User: The target is a type II toxin-antitoxin system RelE/ParE family toxin from a Marinimicrobia bacterium.

Target: MSRKKGDREKQIEDSKMRWLTRYTDWAVKRLRFDEFDEASANEFLLKVKAEILKRFPGREKEYFLIYHRRFARILLKRGIIIELYDSNAIN

Starting nanobody: QVQLQESGGGLVQAGGSLRLSCAKSGRDFYPALVGWFRQAPGKEREFVAAIYLLVGSTNYADSVKGRFTILRDKGMNTAYLQMNSLEPEDTAVYYCAAGEGNRRAEEYYEFWGQGTQVTVSS

How does the nanobody sit?

Reply: Its CDR2 lies against the toxin's helices, with L54 among target L20, F56, R59, E62, Y63 and Y67. CDR1 covers target L65 and I66, while CDR3 reaches target T21, D25 and R70. All structures and outcomes here are predictions, with no measurements behind them.

User: What does L53Q/N102L do in the opening round?

Reply: Binder L53 grazes target E62 and I66; binder N102 contacts target T21, including a backbone hydrogen bond. Predicted affinity is far higher, making this the current lead. Q53 stays peripheral, while L102 packs against target L20 and T21. Added hydrophobic contact may help, though neither substitution is isolated.

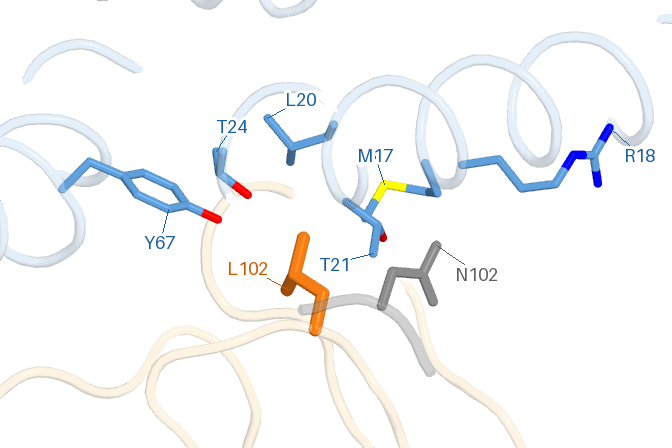
N102L beside target L20 and T21, with the old side chain gray, the new orange and target residues blue. Dashes in these pictures mark polar contacts in a single prediction; the text follows the consensus of the predictions, so the two can differ.

User: And Y52L/L54I?

Reply: Binder Y52 rests on target M17, and L54 occupies the target's F56/Y63 pocket. The pair has far lower predicted affinity. L52 still meets M17, but I54 lacks contact with target R59, Y63 and Y67, suggesting that isoleucine's earlier branching fits poorly.

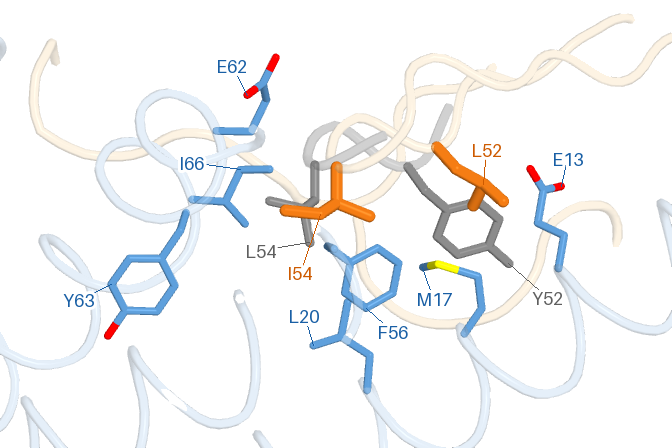
Y52L/L54I near target M17, F56 and Y63.

User: What about G101T/L102M?

Reply: Binder G101 skims target R70, and L102 covers target L20 and T21. Predicted affinity is about level, so the current lead stays. T101 makes little contact, and M102 keeps leucine's partners, apparently serving as a comparable hydrophobe.

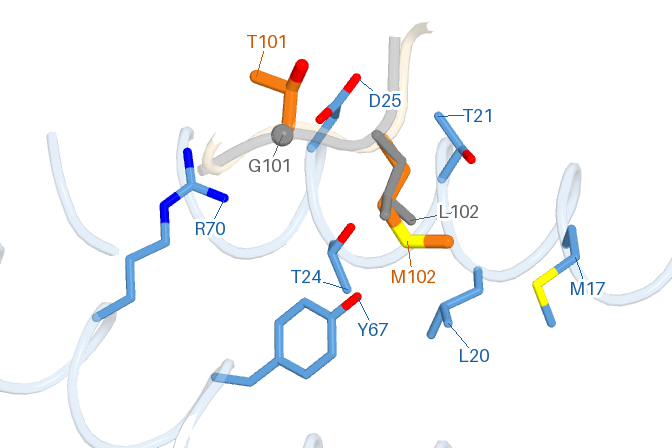
G101T/L102M near target L20, T21 and R70.

User: How does V55N/G99S fare?

Reply: Binder V55 touches target F56 and makes a backbone hydrogen bond to target R59; G99 has no lasting contact. Predicted affinity is higher, and this becomes the current lead. N55 keeps both interactions, S99 stays unengaged, and binder S57 regains contact with target M17. These small changes do not clearly explain the gain.

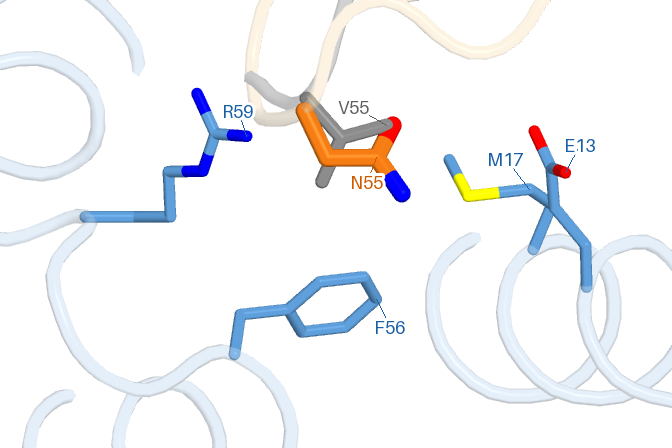
V55N beside target F56 and R59.

User: What happens with L54F/N55V?

Reply: Binder L54 now contacts target L20, F56, R59, E62 and Y63, with N55 beside F56 and R59. Predicted affinity comes out lower. F54 reaches more of the pocket, but binder S57 loses target E13 and M17. The larger ring may displace the loop, although reverting N55 could contribute.

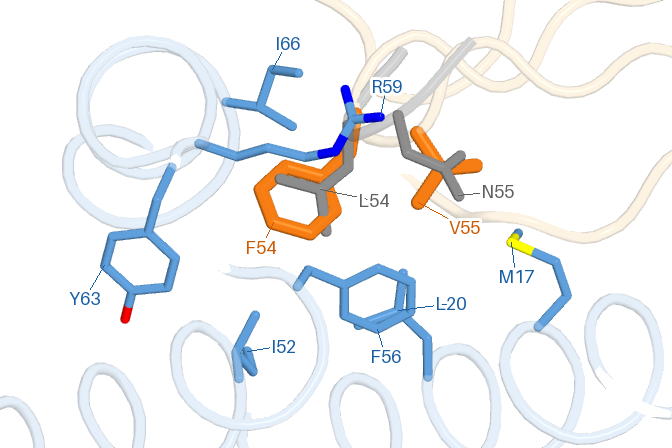
L54F/N55V among target I52, F56 and Y63.

User: And N55V/S57T?

Reply: Binder N55 lies on target F56, while S57 hydrogen-bonds to target E13 and leans on E13 and M17. The variant has lower predicted affinity. V55 preserves asparagine's contacts; T57 keeps only the hydrogen bond, and binder T58 loses target K10. Threonine's extra methyl may disturb this close approach.

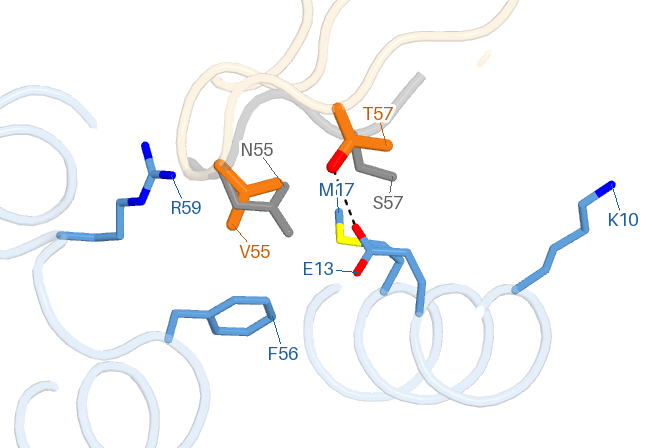
N55V/S57T near target K10, E13 and F56.

User: What does Y30N/G101A do?

Reply: Binder Y30 covers target L65 and I66, and G101 brushes target R70. Predicted affinity is much lower. No reliable binding arrangement emerges, so the cost of removing a ring from that hydrophobic patch is only an inference.

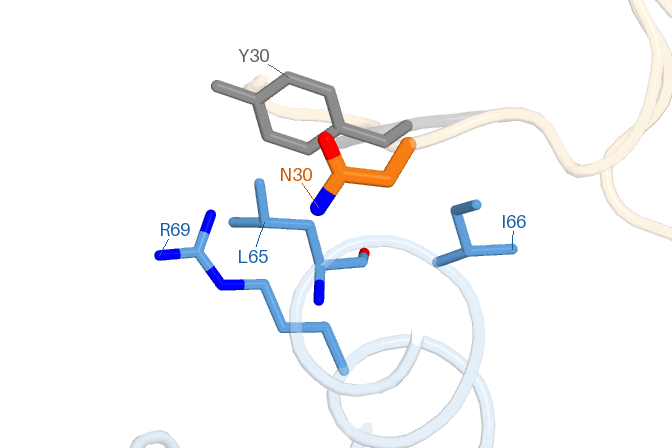
Y30N laid onto the earlier pose, near target L65 and I66.

User: How about Y30Q/L102I?

Reply: Binder Y30 and L102 lie on the target's L65/I66 and L20/T21 patches, respectively. Again, predicted affinity is far lower. Placement is uncertain; an amide may replace the ring poorly, but isoleucine's share is unknown.

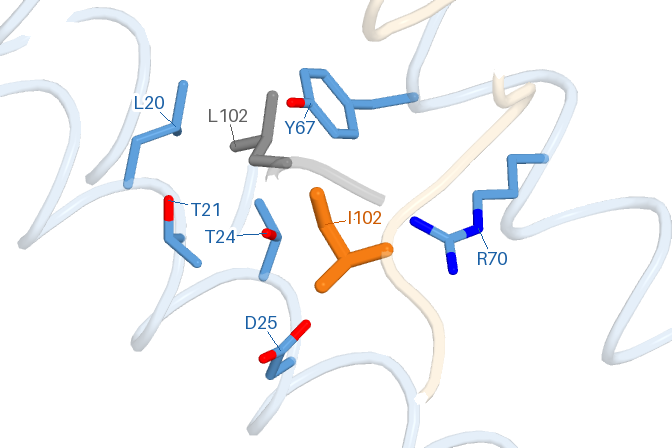
L102I laid onto the earlier pose, near target L20 and T21.

User: And L54R/L102V?

Reply: Both binder leucines touch target L20, with L54 inside the pocket. The result is far lower predicted affinity, without a dependable pose. Arginine would plausibly bury charge among hydrophobic residues, close to target R59.

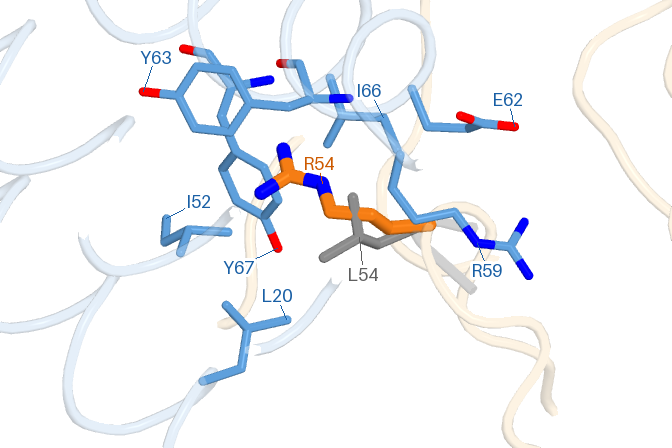
L54R overlaid on the earlier pose, near target L20, R59 and Y63.

User: What comes of Y30W/G101P?

Reply: Binder Y30 rests against target L65 and I66; G101 hardly reaches target R70. Predicted affinity ends up far lower, and the complex is unresolved. Tryptophan may be too bulky, or proline may restrict a bend that glycine allows.

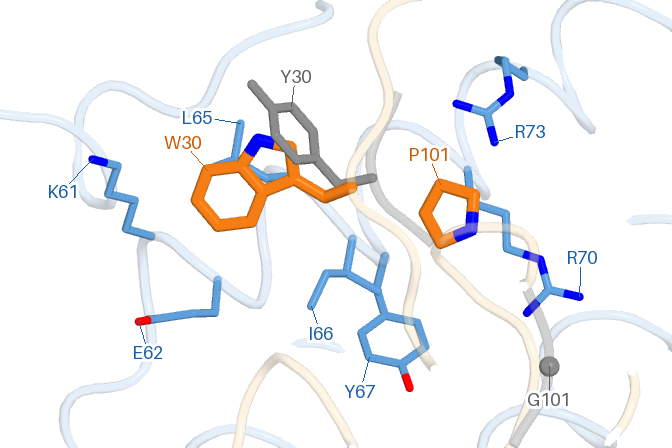
Y30W/G101P overlaid on the earlier pose, near target L65, I66 and R70.

User: What about N55Q/L102Y?

Reply: Binder N55 meets target F56 and R59, and L102 meets target L20 and T21. This round gives much lower predicted affinity. Q55 and Y102 add hydrogen bonds to target E13 and R18, respectively, but backbone bonds to target K10 and R70 disappear. The larger side chains may shift the binder.

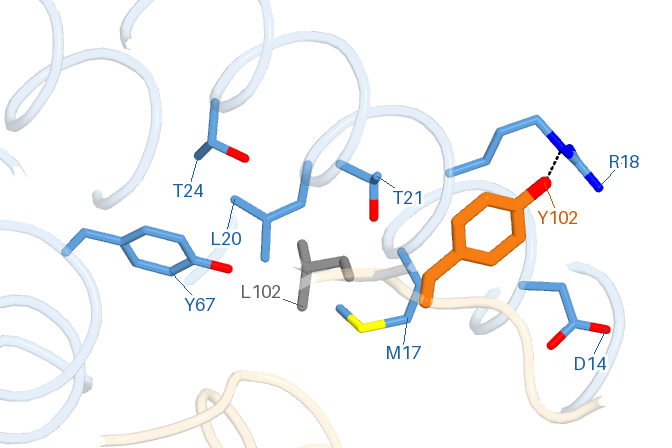
L102Y beside target M17, R18 and T21.

User: And L54E/G101Q?

Reply: Binder L54 fills the pocket, while G101 grazes target R70. Predicted affinity is far lower, with no trustworthy placement. Burying glutamate beside target E62 would probably cost both hydration and charge repulsion.

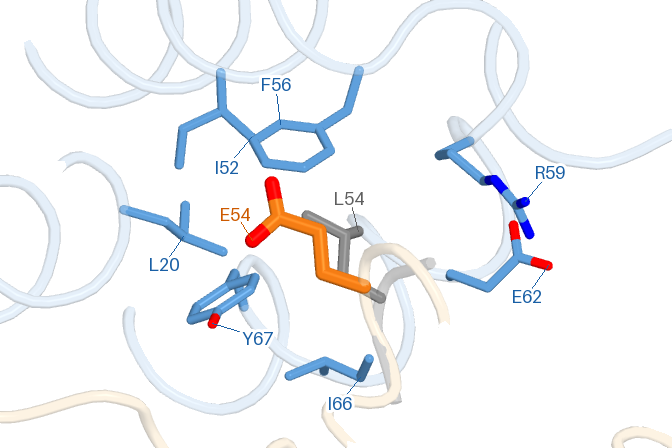
L54E laid onto the earlier pose, near target F56 and E62.

User: How does P31F/A32S fare?

Reply: Both binder residues skim target I66, and A32 also skims target Y67. Predicted affinity is essentially unchanged, so neither substitution is kept. S32 hydrogen-bonds to Y67, perhaps merely replacing a bond to water, and F31 stays marginal.

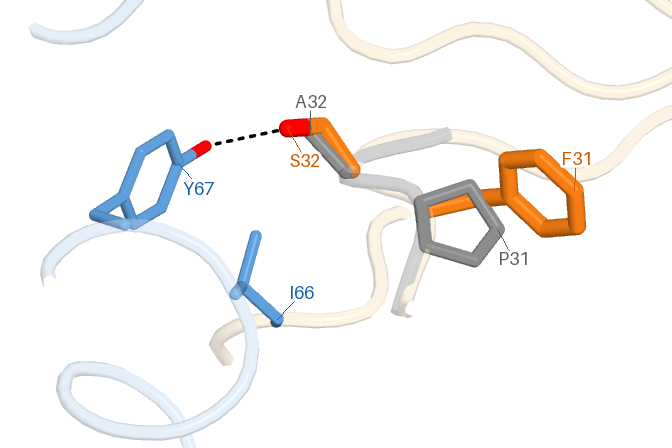
P31F/A32S beside target I66 and Y67.

User: What does Y52L/Q53L do?

Reply: Binder Y52 sits on target M17, and Q53 brushes target E62 and I66. Much lower predicted affinity follows. L52 retains M17 and L53 remains peripheral, but binder L54 and S57 lose contacts. The original pair may support the shape of CDR2.

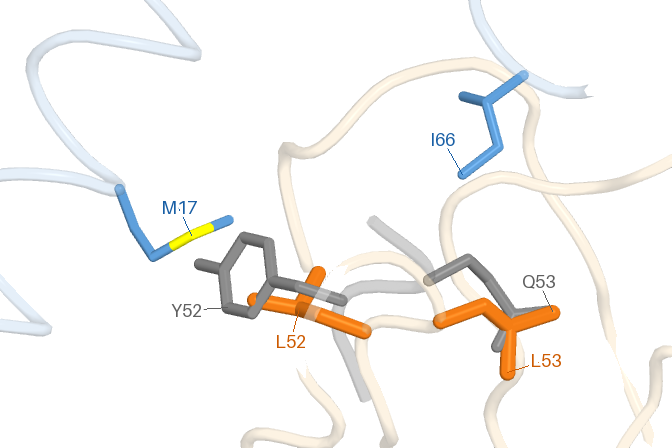
Y52L/Q53L near target M17 and I66.

User: And L54Y/T58N?

Reply: Binder L54 sits in the pocket, and T58 makes a backbone hydrogen bond to target K10. Predicted affinity is far lower. With no settled pose, poor accommodation of tyrosine's bulk and hydroxyl is only a possible explanation.

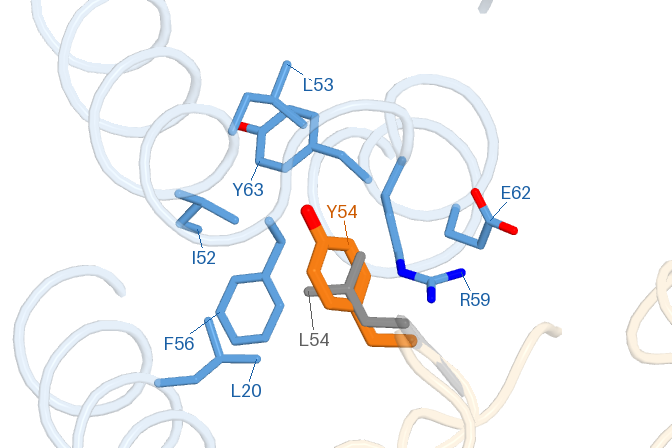
L54Y overlaid on the earlier pose, near target I52, F56 and Y63.

User: What happens with Y52Q/S57G?

Reply: Both binder residues touch target M17, and S57 also bonds to target E13. The pair yields far lower predicted affinity. Q52 keeps M17, but G57 holds no lasting contact and the bond to target K10 goes. Losing serine's hydroxyl may loosen this edge.

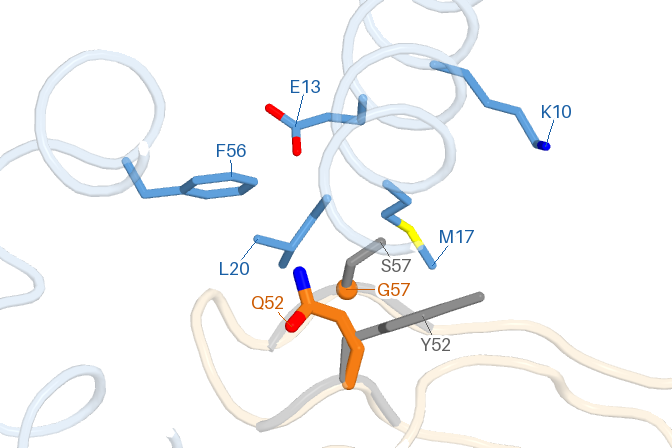
Y52Q/S57G near target K10, E13 and M17.

User: How about L54W/E100Q?

Reply: Binder L54 occupies the pocket; E100 contacts target R70 and forms a salt bridge with target R73. Predicted affinity is much lower. Q100 keeps R70 but loses the bridge. W54 touches more residues, yet binder N55 loses target F56 and S57 loses target E13. Crowding and lost charge could both matter.

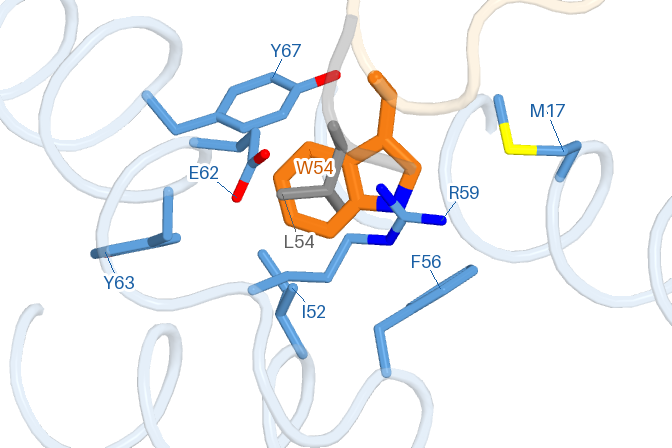
L54W among target I52, F56, Y63 and Y67.

User: And L54V/R103M?

Reply: Binder L54 spans the pocket, while R103 lies on target T21 and pairs with target D25. Predicted affinity is far lower here too. V54 reaches only target M17 and F56, and M103 has no stable partner. An underfilled pocket and a missing salt bridge are likely causes.

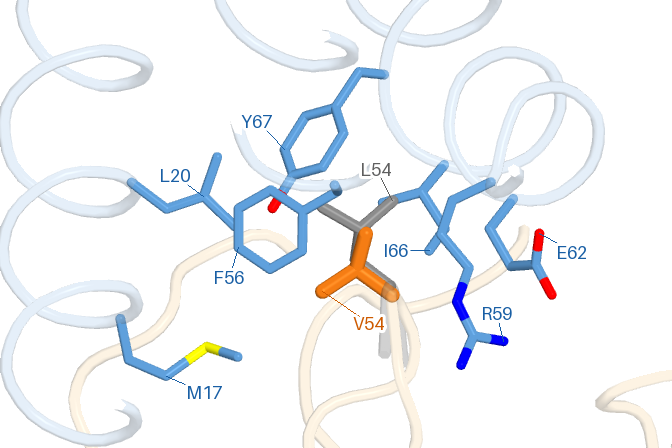
L54V near target M17, L20 and F56.

User: Which design is best overall?

Reply: The current lead, L53Q/V55N/G99S/N102L, has far higher predicted affinity than the start and a confidently modelled interface.

Its sequence: QVQLQESGGGLVQAGGSLRLSCAKSGRDFYPALVGWFRQAPGKEREFVAAIYQLNGSTNYADSVKGRFTILRDKGMNTAYLQMNSLEPEDTAVYYCAASEGLRRAEEYYEFWGQGTQVTVSS

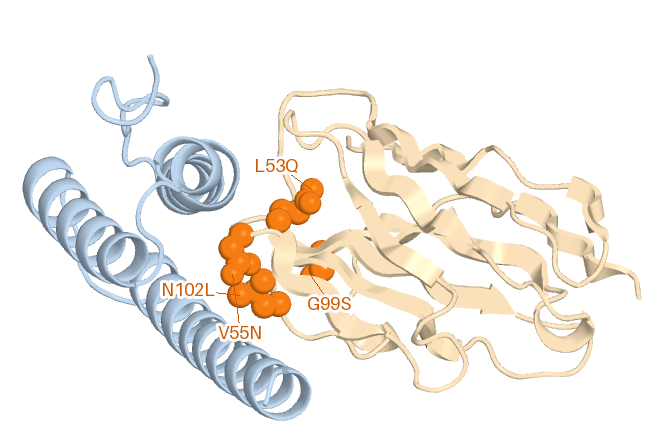
The whole complex, with the target pale blue, the binder pale orange and the substituted side chains as orange spheres.

User: What does this target want from a binder?

Reply: The predictions favor leucine at binder position 54, in the target's F56/Y63 pocket, and leucine or methionine at 102, against target L20 and T21. They favor keeping Y30 over target L65 and I66, and Y52 on target M17, along with Q53, N55 and S99. Around these, binder S57 and T58 supply hydrogen bonds to target E13 and K10, while acidic E100 and basic R103 complement target R73 and D25.

Because substitutions come in pairs, individual preferences remain inferences. Still, the predictions argue against charged, aromatic or beta-branched residues at binder position 54, against replacing either tyrosine, and against gaining contacts at the expense of those along the edge of CDR2.